The target is small ribosomal subunit protein uS8m, from Saccharomycetales.

Target sequence: MSLVKLANTCAHLQNCSKVRVALTSIPYTKLQLQFAYNLYQQGFLSSLQKGSTMGPDKDFVEVTPDNISTRRLWVGLKYRDNKPVLSSCKLISKPNSRIHLPMEDMKKLCSGVTIRNIKPLQPGELILVRAHNNIMDINEAISKKLDGEVLCRVK

Starting minibinder sequence: DKFFINYVNNQKEYAKQLAENADEAEKKGDKQEFYLILDILKFEYEDSKELAEKYKFEDLDELVDYIESLIEKAMKRIKRSQ

Structure prediction before any mutation:
């Protein structure tokens, strides 16, 4: 489920980048945390911090069932040469139109072939997939020989 | 059955990779990354428990125990470093 929240996050991050926001927050859910962690590892984010609606935590606060509804994930946005590092964040798989590809079709996307109206992977672009309930880079899914849901593209 | 065996093996490898990333984060002194990875592991633990309860496969129980052991090991390390 939850692609609605991911769609909202993608739109939010793209809008924040357009107006040069340095720090913003997204919901603290499993999907959002996995998504943001992948962006952080790939260099799209400058920071990734737990916090509340008021801002990042100054001291460590354990996330529990009692407080998770008020917890936020704070992300730092990067800017280079007066341009956002994260310039575009768009869902490929949508709540009412889910897209699952076999590993072979994902290989074709990475080799320059359009599959089911999905443009091939571009230089500097990240395509995230969901395979075995984990979010990973499309190349990682291919290396593990996994089929998956093509979630989004980020550049 | 073979579907779940493949799933369990991939999830164990993913959890192992997360634990290794947590170790790297701790070595760098990046407490924020360490605790975020620990939270991802905790989510994976909860999901594996739900799956094990629903399908009653022994391999799924092994996955639950494996992820739990990784979380416990990580928690012991941070406690000692304080």
């Amino acid at each position: 489920m939850s692609l609605v929240k991911l769609a909202n996050t993608c739109a939010h991050l793209q809008n924040c980048s357009k107006v040069r926001v340095a720090l913003t927050s997204i919901p603290y859910t499993k999907l959002q945390l996995q998504f943001a962690y992948n962006l952080y590892q790939q260099g799209f984010l400058s920071s990734l911090q737990k916090g509340s609606t008021m801002g990042p935590d100054k001291d460590f606060v354990e996330v529990t069932p009692d407080n998770i509804s008020t917890r936020r994930l704070w992300v730092g946005l990067k800017y280079r040469d007066n341009k956002p590092v994260l310039s575009s964040c768009k869902l490929i798989s949508k709540p009412n139109s889910r897209i699952h590809l076999p590993m072979e079709d994902m290989k074709k996307l990475c080799s320059g072939v359009t599959i089911r109206n999905i443009k091939p992977l571009q230089p500097g672009e990240l395509i995230l997939v969901r395979a075995h309930n984990n979010i990973m880079d499309i190349n990682e899914a291919i290396s593990k020989k996994l089929d998956g849901e093509v979630l989004c593209r980020v550049k | 059955d073979k579907f779940f065996i493949n799933y369990v093996n991939n999830q164990k490898e993913y959890a192992k990779q997360l634990a290794e990333n947590a170790d790297e984060a701790e070595k760098k002194g990046d407490k924020q990354e360490f605790y975020l990875i620990l939270d991802i592991l905790k989510f994976e633990y909860e999901d594996s428990k739900e799956l094990a309860e629903k399908y009653k496969f022994e391999d799924l129980d092994e996955l639950v125990d494996y992820i739990e052991s990784l979380i416990e090991k990580a928690m012991k390390r941070i406690k000692r470093s304080q």

Every structure and outcome here reflects a computed view of the interface, and none comes from a laboratory measurement.

## Step 1: Positions 21, 35, 39 and 47

What is the predicted binding outcome of Asn21Glu + Tyr35Phe + Asp39Glu + Asp47Glu in the binder? A large reduction from the starting design, which remains the current lead. There, binder Asp39 hydrogen-bonds to target Tyr28 and forms a salt bridge with target Lys50, while binder Asp47 does the same with target Asn133 and Lys30. Glutamate keeps the charge but may overreach these partners. The variant cannot be placed reliably on the target, however, and no single substitution can be blamed.

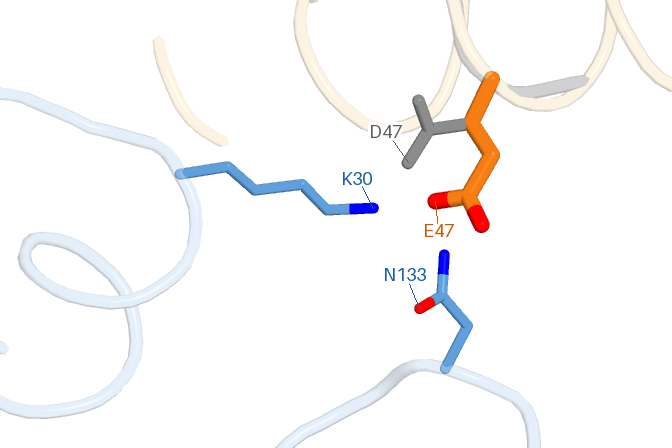
Asp47Glu is laid onto the earlier pose, with the old side chain gray, the new one orange, and target Lys30 and Asn133 blue. Here and below, any dashes link polar atoms that lie close in one sampled model; the text follows the consensus of the predictions, so the two can differ.

## Step 2: Positions 14, 30, 36 and 43

Is the Tyr14Phe + Asp30Leu + Leu36Ala + Phe43Val variant a stronger binder? No, it is predicted to be far weaker, and its position on the target is uncertain. In the current lead, Leu36 nestles among target Tyr28, Leu33, Leu48 and Lys50, and binder Phe43 covers target Thr29, Lys30 and Leu33. Shrinking both plausibly hollows out the interface, though binder Tyr14 also gives up the hydroxyl it offers target Gln34.

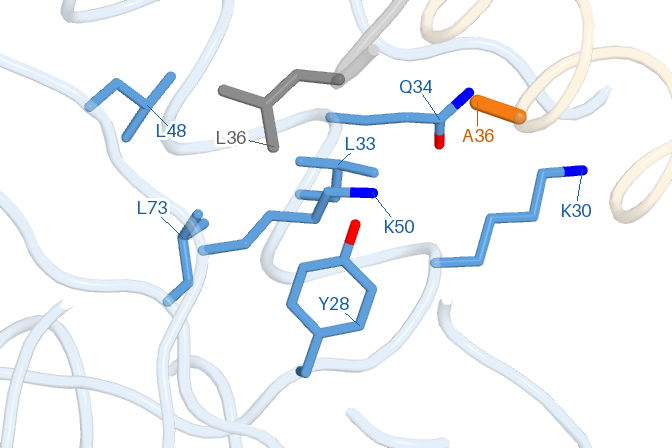
Leu36Ala is laid onto the earlier pose near target Tyr28, Leu33, Leu48 and Lys50.

## Step 3: Positions 6, 7, 32 and 43

Does Asn6Arg + Tyr7Leu + Gln32His + Phe43Asp outperform the current lead at binding? No, it is predicted to underperform. Binder Arg6 gains a hydrogen bond to the backbone of target Lys145, and binder Leu7 and His32 keep their predecessors' partners. But binder Asp43 holds only target Lys30, leaving Thr29 and Leu33. A small charged group is probably a poor stand-in for the ring.

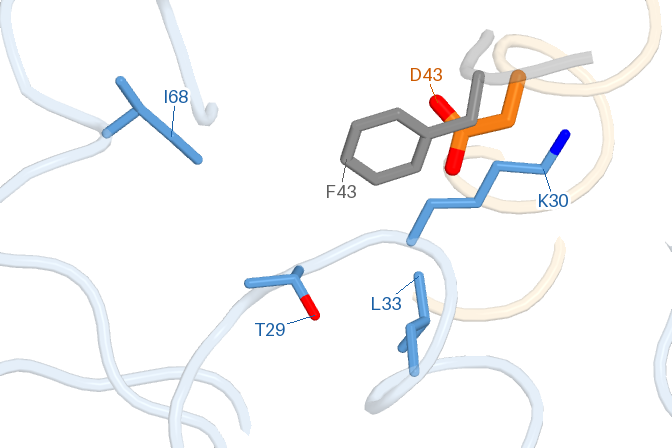
Phe43Asp is shown with target Thr29, Lys30 and Leu33.

## Step 4: Position 47

How is predicted binding affected by Asp47Asn? Very negatively. Binder Asn47 only grazes target Lys30 and Asn133, so the salt bridge and hydrogen bond are gone, and packing thins at binder Leu36 and Phe43. Since asparagine is nearly the size of aspartate, the lost charge is a likely contributor.

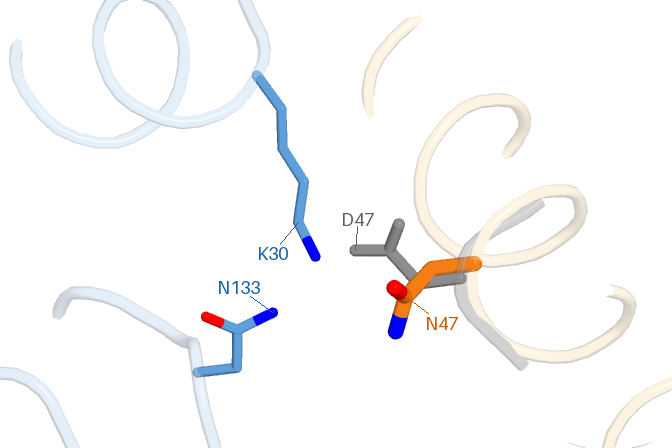
Asp47Asn is shown with target Lys30 and Asn133.

## Step 5: Position 6

What does Asn6Glu do to predicted binding? It reduces it. Both side chains merely brush target His132, and binder Asn21 even gains a hydrogen bond to target Tyr37. The contacts do not explain this loss.

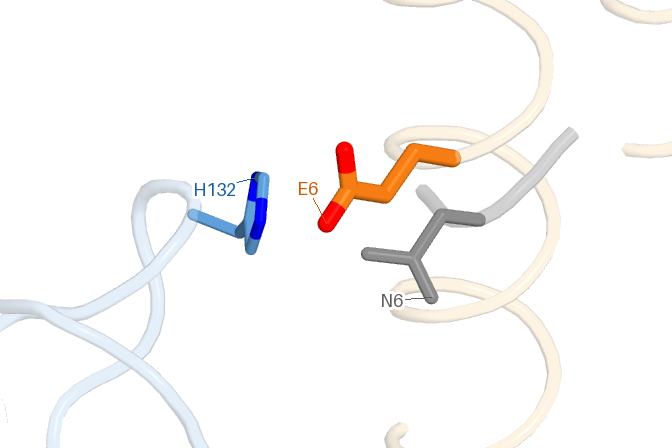
Asn6Glu appears beside target His132.

## Step 6: Position 30

Is the Asp30Asn variant a stronger binder? Yes, it is predicted to be stronger, and it becomes the current lead. This binder loop residue loses its charge but only skims target Tyr40 either way. Binder Leu36 leaves target Lys50, and binder Asn21 gains a hydrogen bond to target Tyr37. That bond also appears in the weaker variants of steps 3 and 5, so the cause of the gain is unclear.

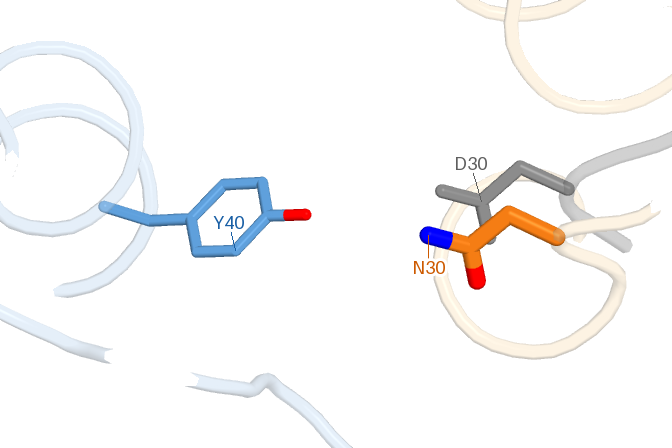
Asp30Asn appears beside target Tyr40.

## Step 7: Position 43

Does Phe43Leu outperform the current lead? No, it falls short in predicted binding. Leucine is still hydrophobic, yet from this site on the binder's second helix it meets only target Lys30, losing Thr29 and Leu33. The patch seems to need the breadth of a ring.

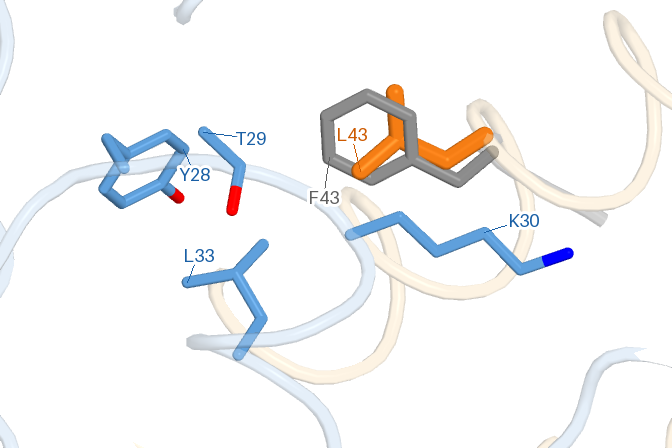
Phe43Leu is shown with target Tyr28, Thr29, Lys30 and Leu33.

## Step 8: Position 40

How does Ile40Phe affect modelled binding? It weakens it greatly. Binder Ile40, a helical turn from Phe43, rests against target Leu33 and Tyr37. The new ring keeps both and adds target Gln34, but binder Tyr14 loses its hydrogen bond to that glutamine, and binder Phe43 loses target Thr29. The extra bulk may be disturbing its neighbours.

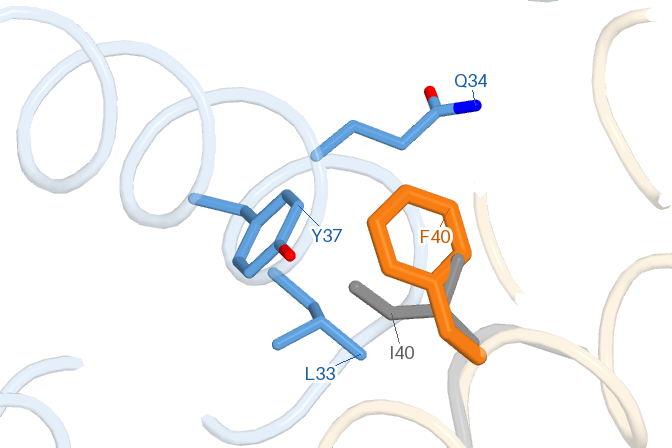
Ile40Phe is shown with target Leu33, Gln34 and Tyr37.

## Step 9: Positions 10, 11, 35 and 44

What is the expected binding outcome of Asn10Trp + Gln11Ser + Tyr35Asn + Glu44Gln? A reduction. On the binder's first helix, Trp10 extends beyond target His132 to Asn134 and Met136, but the short binder Ser11 drops the hydrogen bond to target Asn134. Binder Gln44 bonds to that asparagine instead, giving up glutamate's salt bridge with target Lys30 and hydrogen bond to target Gln34. These polar losses may outweigh the added packing.

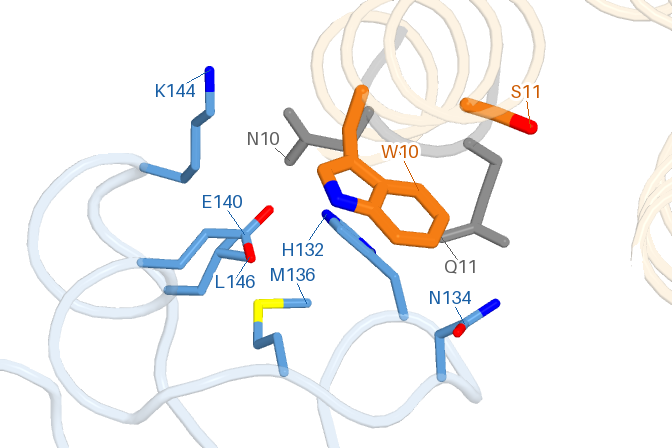
Asn10Trp + Gln11Ser is shown with target His132, Asn134 and Met136.

## Step 10: Positions 10, 21, 33 and 42

Does Asn10Ser + Asn21His + Glu33Gln + Lys42Arg make a stronger binder? No, a far weaker one is predicted. Binder His21 preserves a hydrogen bond to target Tyr37, but binder Gln33 loses hold of that tyrosine. Binder Ser10 scarcely reaches target His132, and binder Arg42 finds no lasting partner. The damage may be spread across both helices.

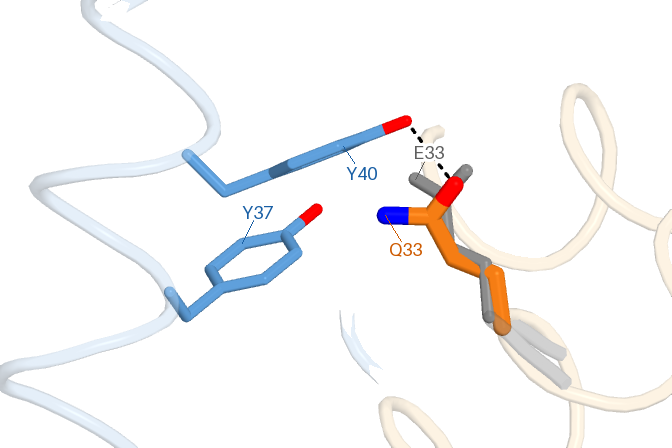
Glu33Gln is shown with target Tyr37 and Tyr40.

## Step 11: Positions 7, 10, 40 and 47

Does Tyr7Phe + Asn10Ser + Ile40Met + Asp47Arg outperform the current lead at binding? No, it is expected to underperform. Binder Phe7 and Ser10 stay on target His132, and binder Met40 adds target Gln34. Binder Arg47 replaces the salt bridge to target Lys30 with a nearby positive charge, which is probably unfavorable. Yet the loss is milder than with Asp47Asn alone, so charge at this position cannot be the whole story.

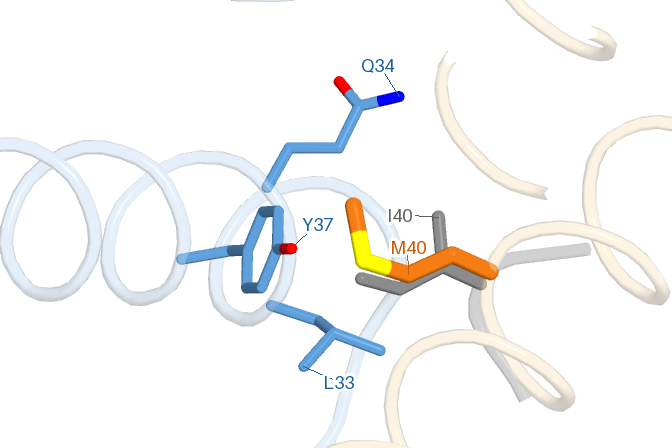
Ile40Met is shown with target Leu33, Gln34 and Tyr37.

## Step 12: Position 33

How is computed binding affected by Glu33Gln alone? Negatively. Binder Gln33 stays against target Tyr40 but loses both the hydrogen bond and the packing with target Tyr37. Nearby, binder Gln32 leaves target Gln49, and binder Leu36 leaves target Tyr28 and Leu73. Glutamate appears to help seat this end of the second helix, which could explain part of step 10.

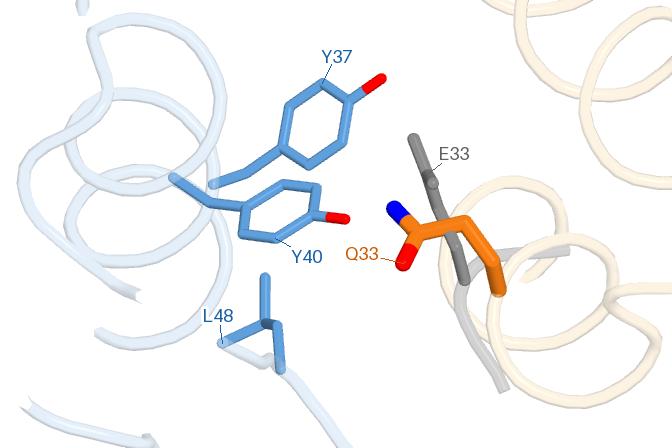
Glu33Gln appears with target Tyr37, Tyr40 and Leu48.

## Step 13: Position 6

What is the predicted binding outcome of Asn6Ser? No meaningful shift, so the current lead stands. Binder Asn6 only grazes target His132 and Leu146, and serine still grazes the histidine. There seems to be little to lose by shortening this side chain.

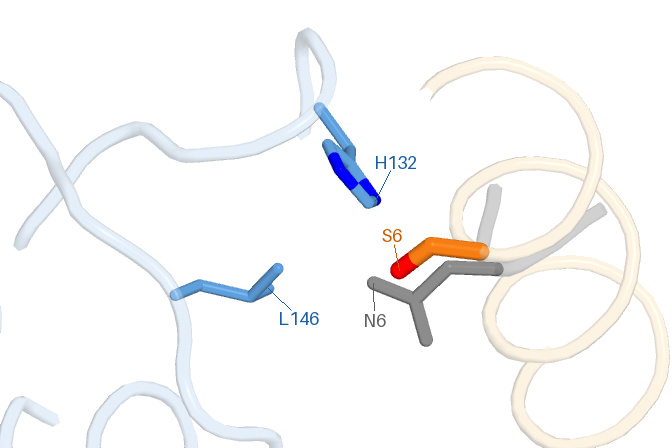
Asn6Ser is shown with target His132 and Leu146.

## Step 14: Positions 10, 39, 43 and 44

Is the Asn10Val + Asp39Ser + Phe43Tyr + Glu44Tyr variant a stronger binder? No, it is modelled as weaker. Binder Ser39 hydrogen-bonds to target Tyr28 and Lys50, and binder Tyr44 to target Gln34 and Asn134, but both positions lose their salt bridges. Binder Tyr43 also slips off target Thr29. Neutral hydrogen bonds may not make up for paired charges, though these substitutions cannot be judged separately.

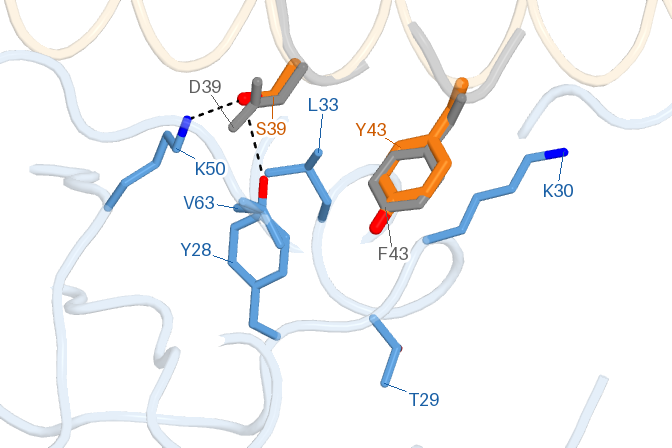
Phe43Tyr + Asp39Ser is shown with target Tyr28, Thr29, Lys30, Leu33 and Lys50.

## Step 15: Position 43

Does Phe43Gly outperform the current lead? No, its predicted binding is weaker. Glycine has no side chain to cover target Thr29, Lys30 and Leu33, and it tends to loosen helices. Binder Glu33 also loses target Tyr37, and binder Leu36 loses target Tyr28, suggesting a disturbance along the helix.

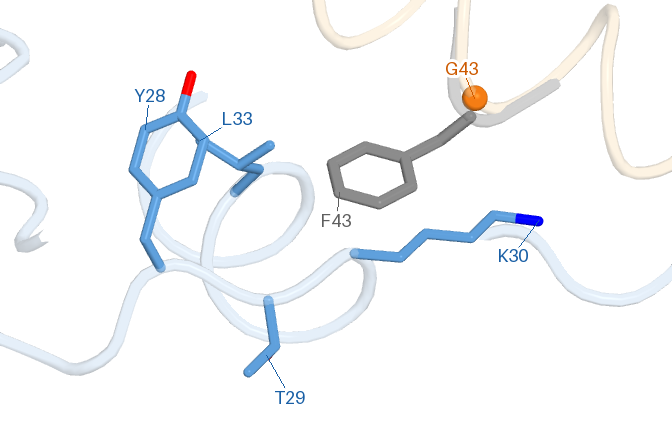
Phe43Gly is shown with target Tyr28, Thr29, Lys30 and Leu33.

## Step 16: Position 6

How is predicted binding affected by Asn6Lys? It isn't, really, and the current lead stays. Where asparagine makes only glancing contact, binder Lys6 hydrogen-bonds to the backbone of target Lys145. Such a bond at the rim may be worth little, since water competes for it and a flexible chain must be held still.

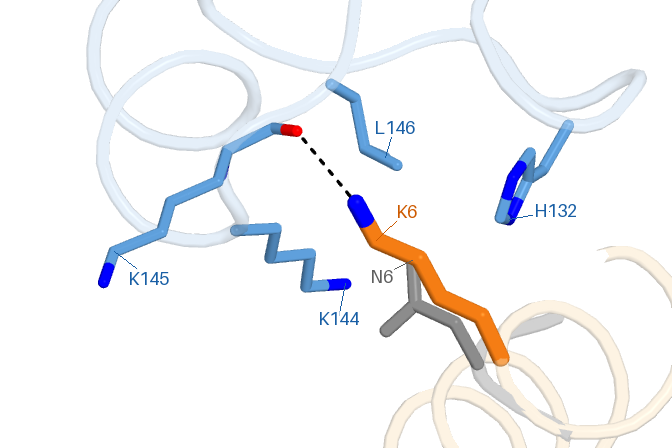
Asn6Lys is shown with target His132, Lys144, Lys145 and Leu146.

## Step 17: Position 10

What does Asn10Trp alone do to modelled binding? It reduces it. The large ring keeps target His132 and adds Lys144 and Leu146. However, binder Tyr7 loses that histidine, and binder Asp47 loses its hydrogen bond to target Asn133. As in step 8, added bulk seems to come at the expense of existing contacts.

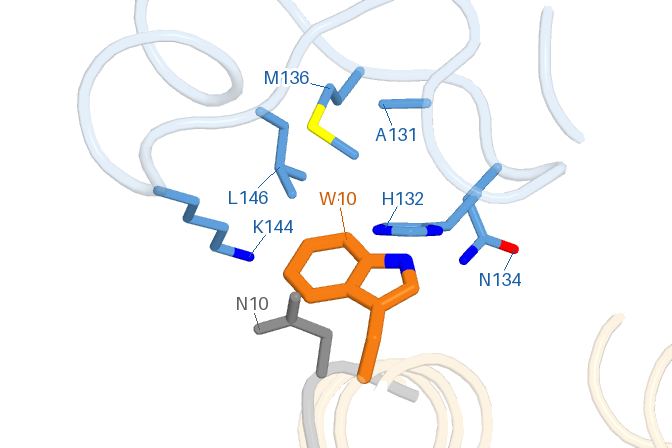
Asn10Trp is shown with target His132, Lys144 and Leu146.

## Step 18: Positions 11, 17, 21 and 36

Is the Gln11Asn + Gln17Glu + Asn21Asp + Leu36Val variant a stronger binder? Yes, it is predicted to be stronger, and it becomes the current lead. Binder Asn11 keeps the hydrogen bond to target Asn134 and adds one to the backbone of target His132. Binder position 17, previously unengaged, now forms a salt bridge with target Lys144, despite lying near the like-charged target Glu140. Binder Asp21 hydrogen-bonds to target Tyr37 and Gln41, and joins binder Leu18 against the tyrosine, which binder Glu33 releases.

The smaller binder Val36 retains target Leu48 and Leu73 but loses Tyr28 and Leu33. Fuller engagement of the first helix plausibly outweighs that loss, although no one substitution can claim the credit.

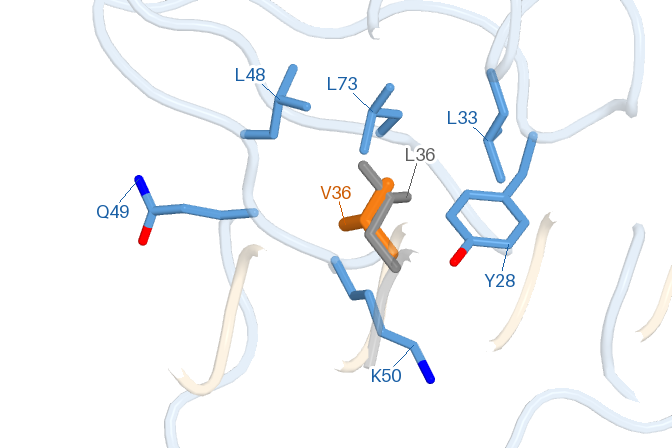
Leu36Val is shown with target Tyr28, Leu33, Leu48 and Leu73.

## What the predictions favor

The best design overall carries Gln11Asn + Gln17Glu + Asn21Asp + Asp30Asn + Leu36Val. It is predicted to bind far better than the starting design, with a confidently modelled interface.

Final sequence: DKFFINYVNNNKEYAKELAEDADEAEKKGNKQEFYVILDILKFEYEDSKELAEKYKFEDLDELVDYIESLIEKAMKRIKRSQ

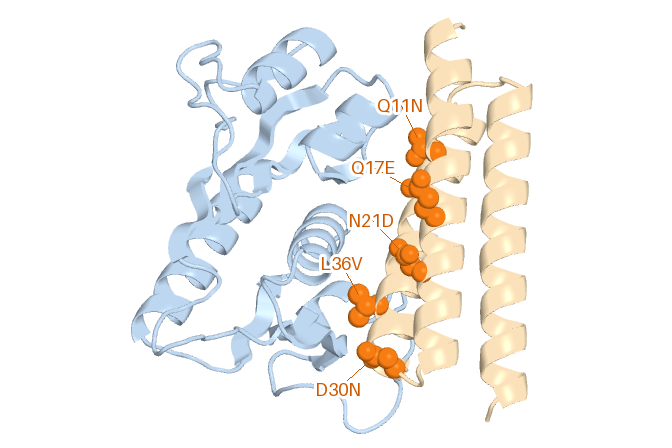
The whole final complex shows the target in pale blue and the binder in pale orange, with side chains that differ from the start as orange spheres.

On the binder's second helix, the predictions favor closely fitted hydrophobic residues bordered by acids. Binder Phe43 spans target Tyr28, Thr29, Lys30 and Leu33, while binder Ile40 fits against target Leu33 and Tyr37. Binder Asp47 and Glu44 pair with target Lys30, binder Asp39 pairs with target Lys50, and binder Glu33 bonds to target Tyr40. Single substitutions support keeping binder Glu33, Ile40, Phe43 and Asp47, whereas the case for Asp39 and Glu44 rests on combined changes.

On the first helix, they favor Asn11, Glu17 and Asp21, polar partners for target His132, Asn134, Lys144, Tyr37 and Gln41, though only as a set tested with binder Val36. They also prefer asparagine to aspartate at binder loop position 30, and tolerate serine or lysine at position 6.

The changes they disfavor in the binder are a smaller residue at 43, a bulky ring at 10 or 40, glutamate at 6, and loss of the acid at 33 or, especially, 47.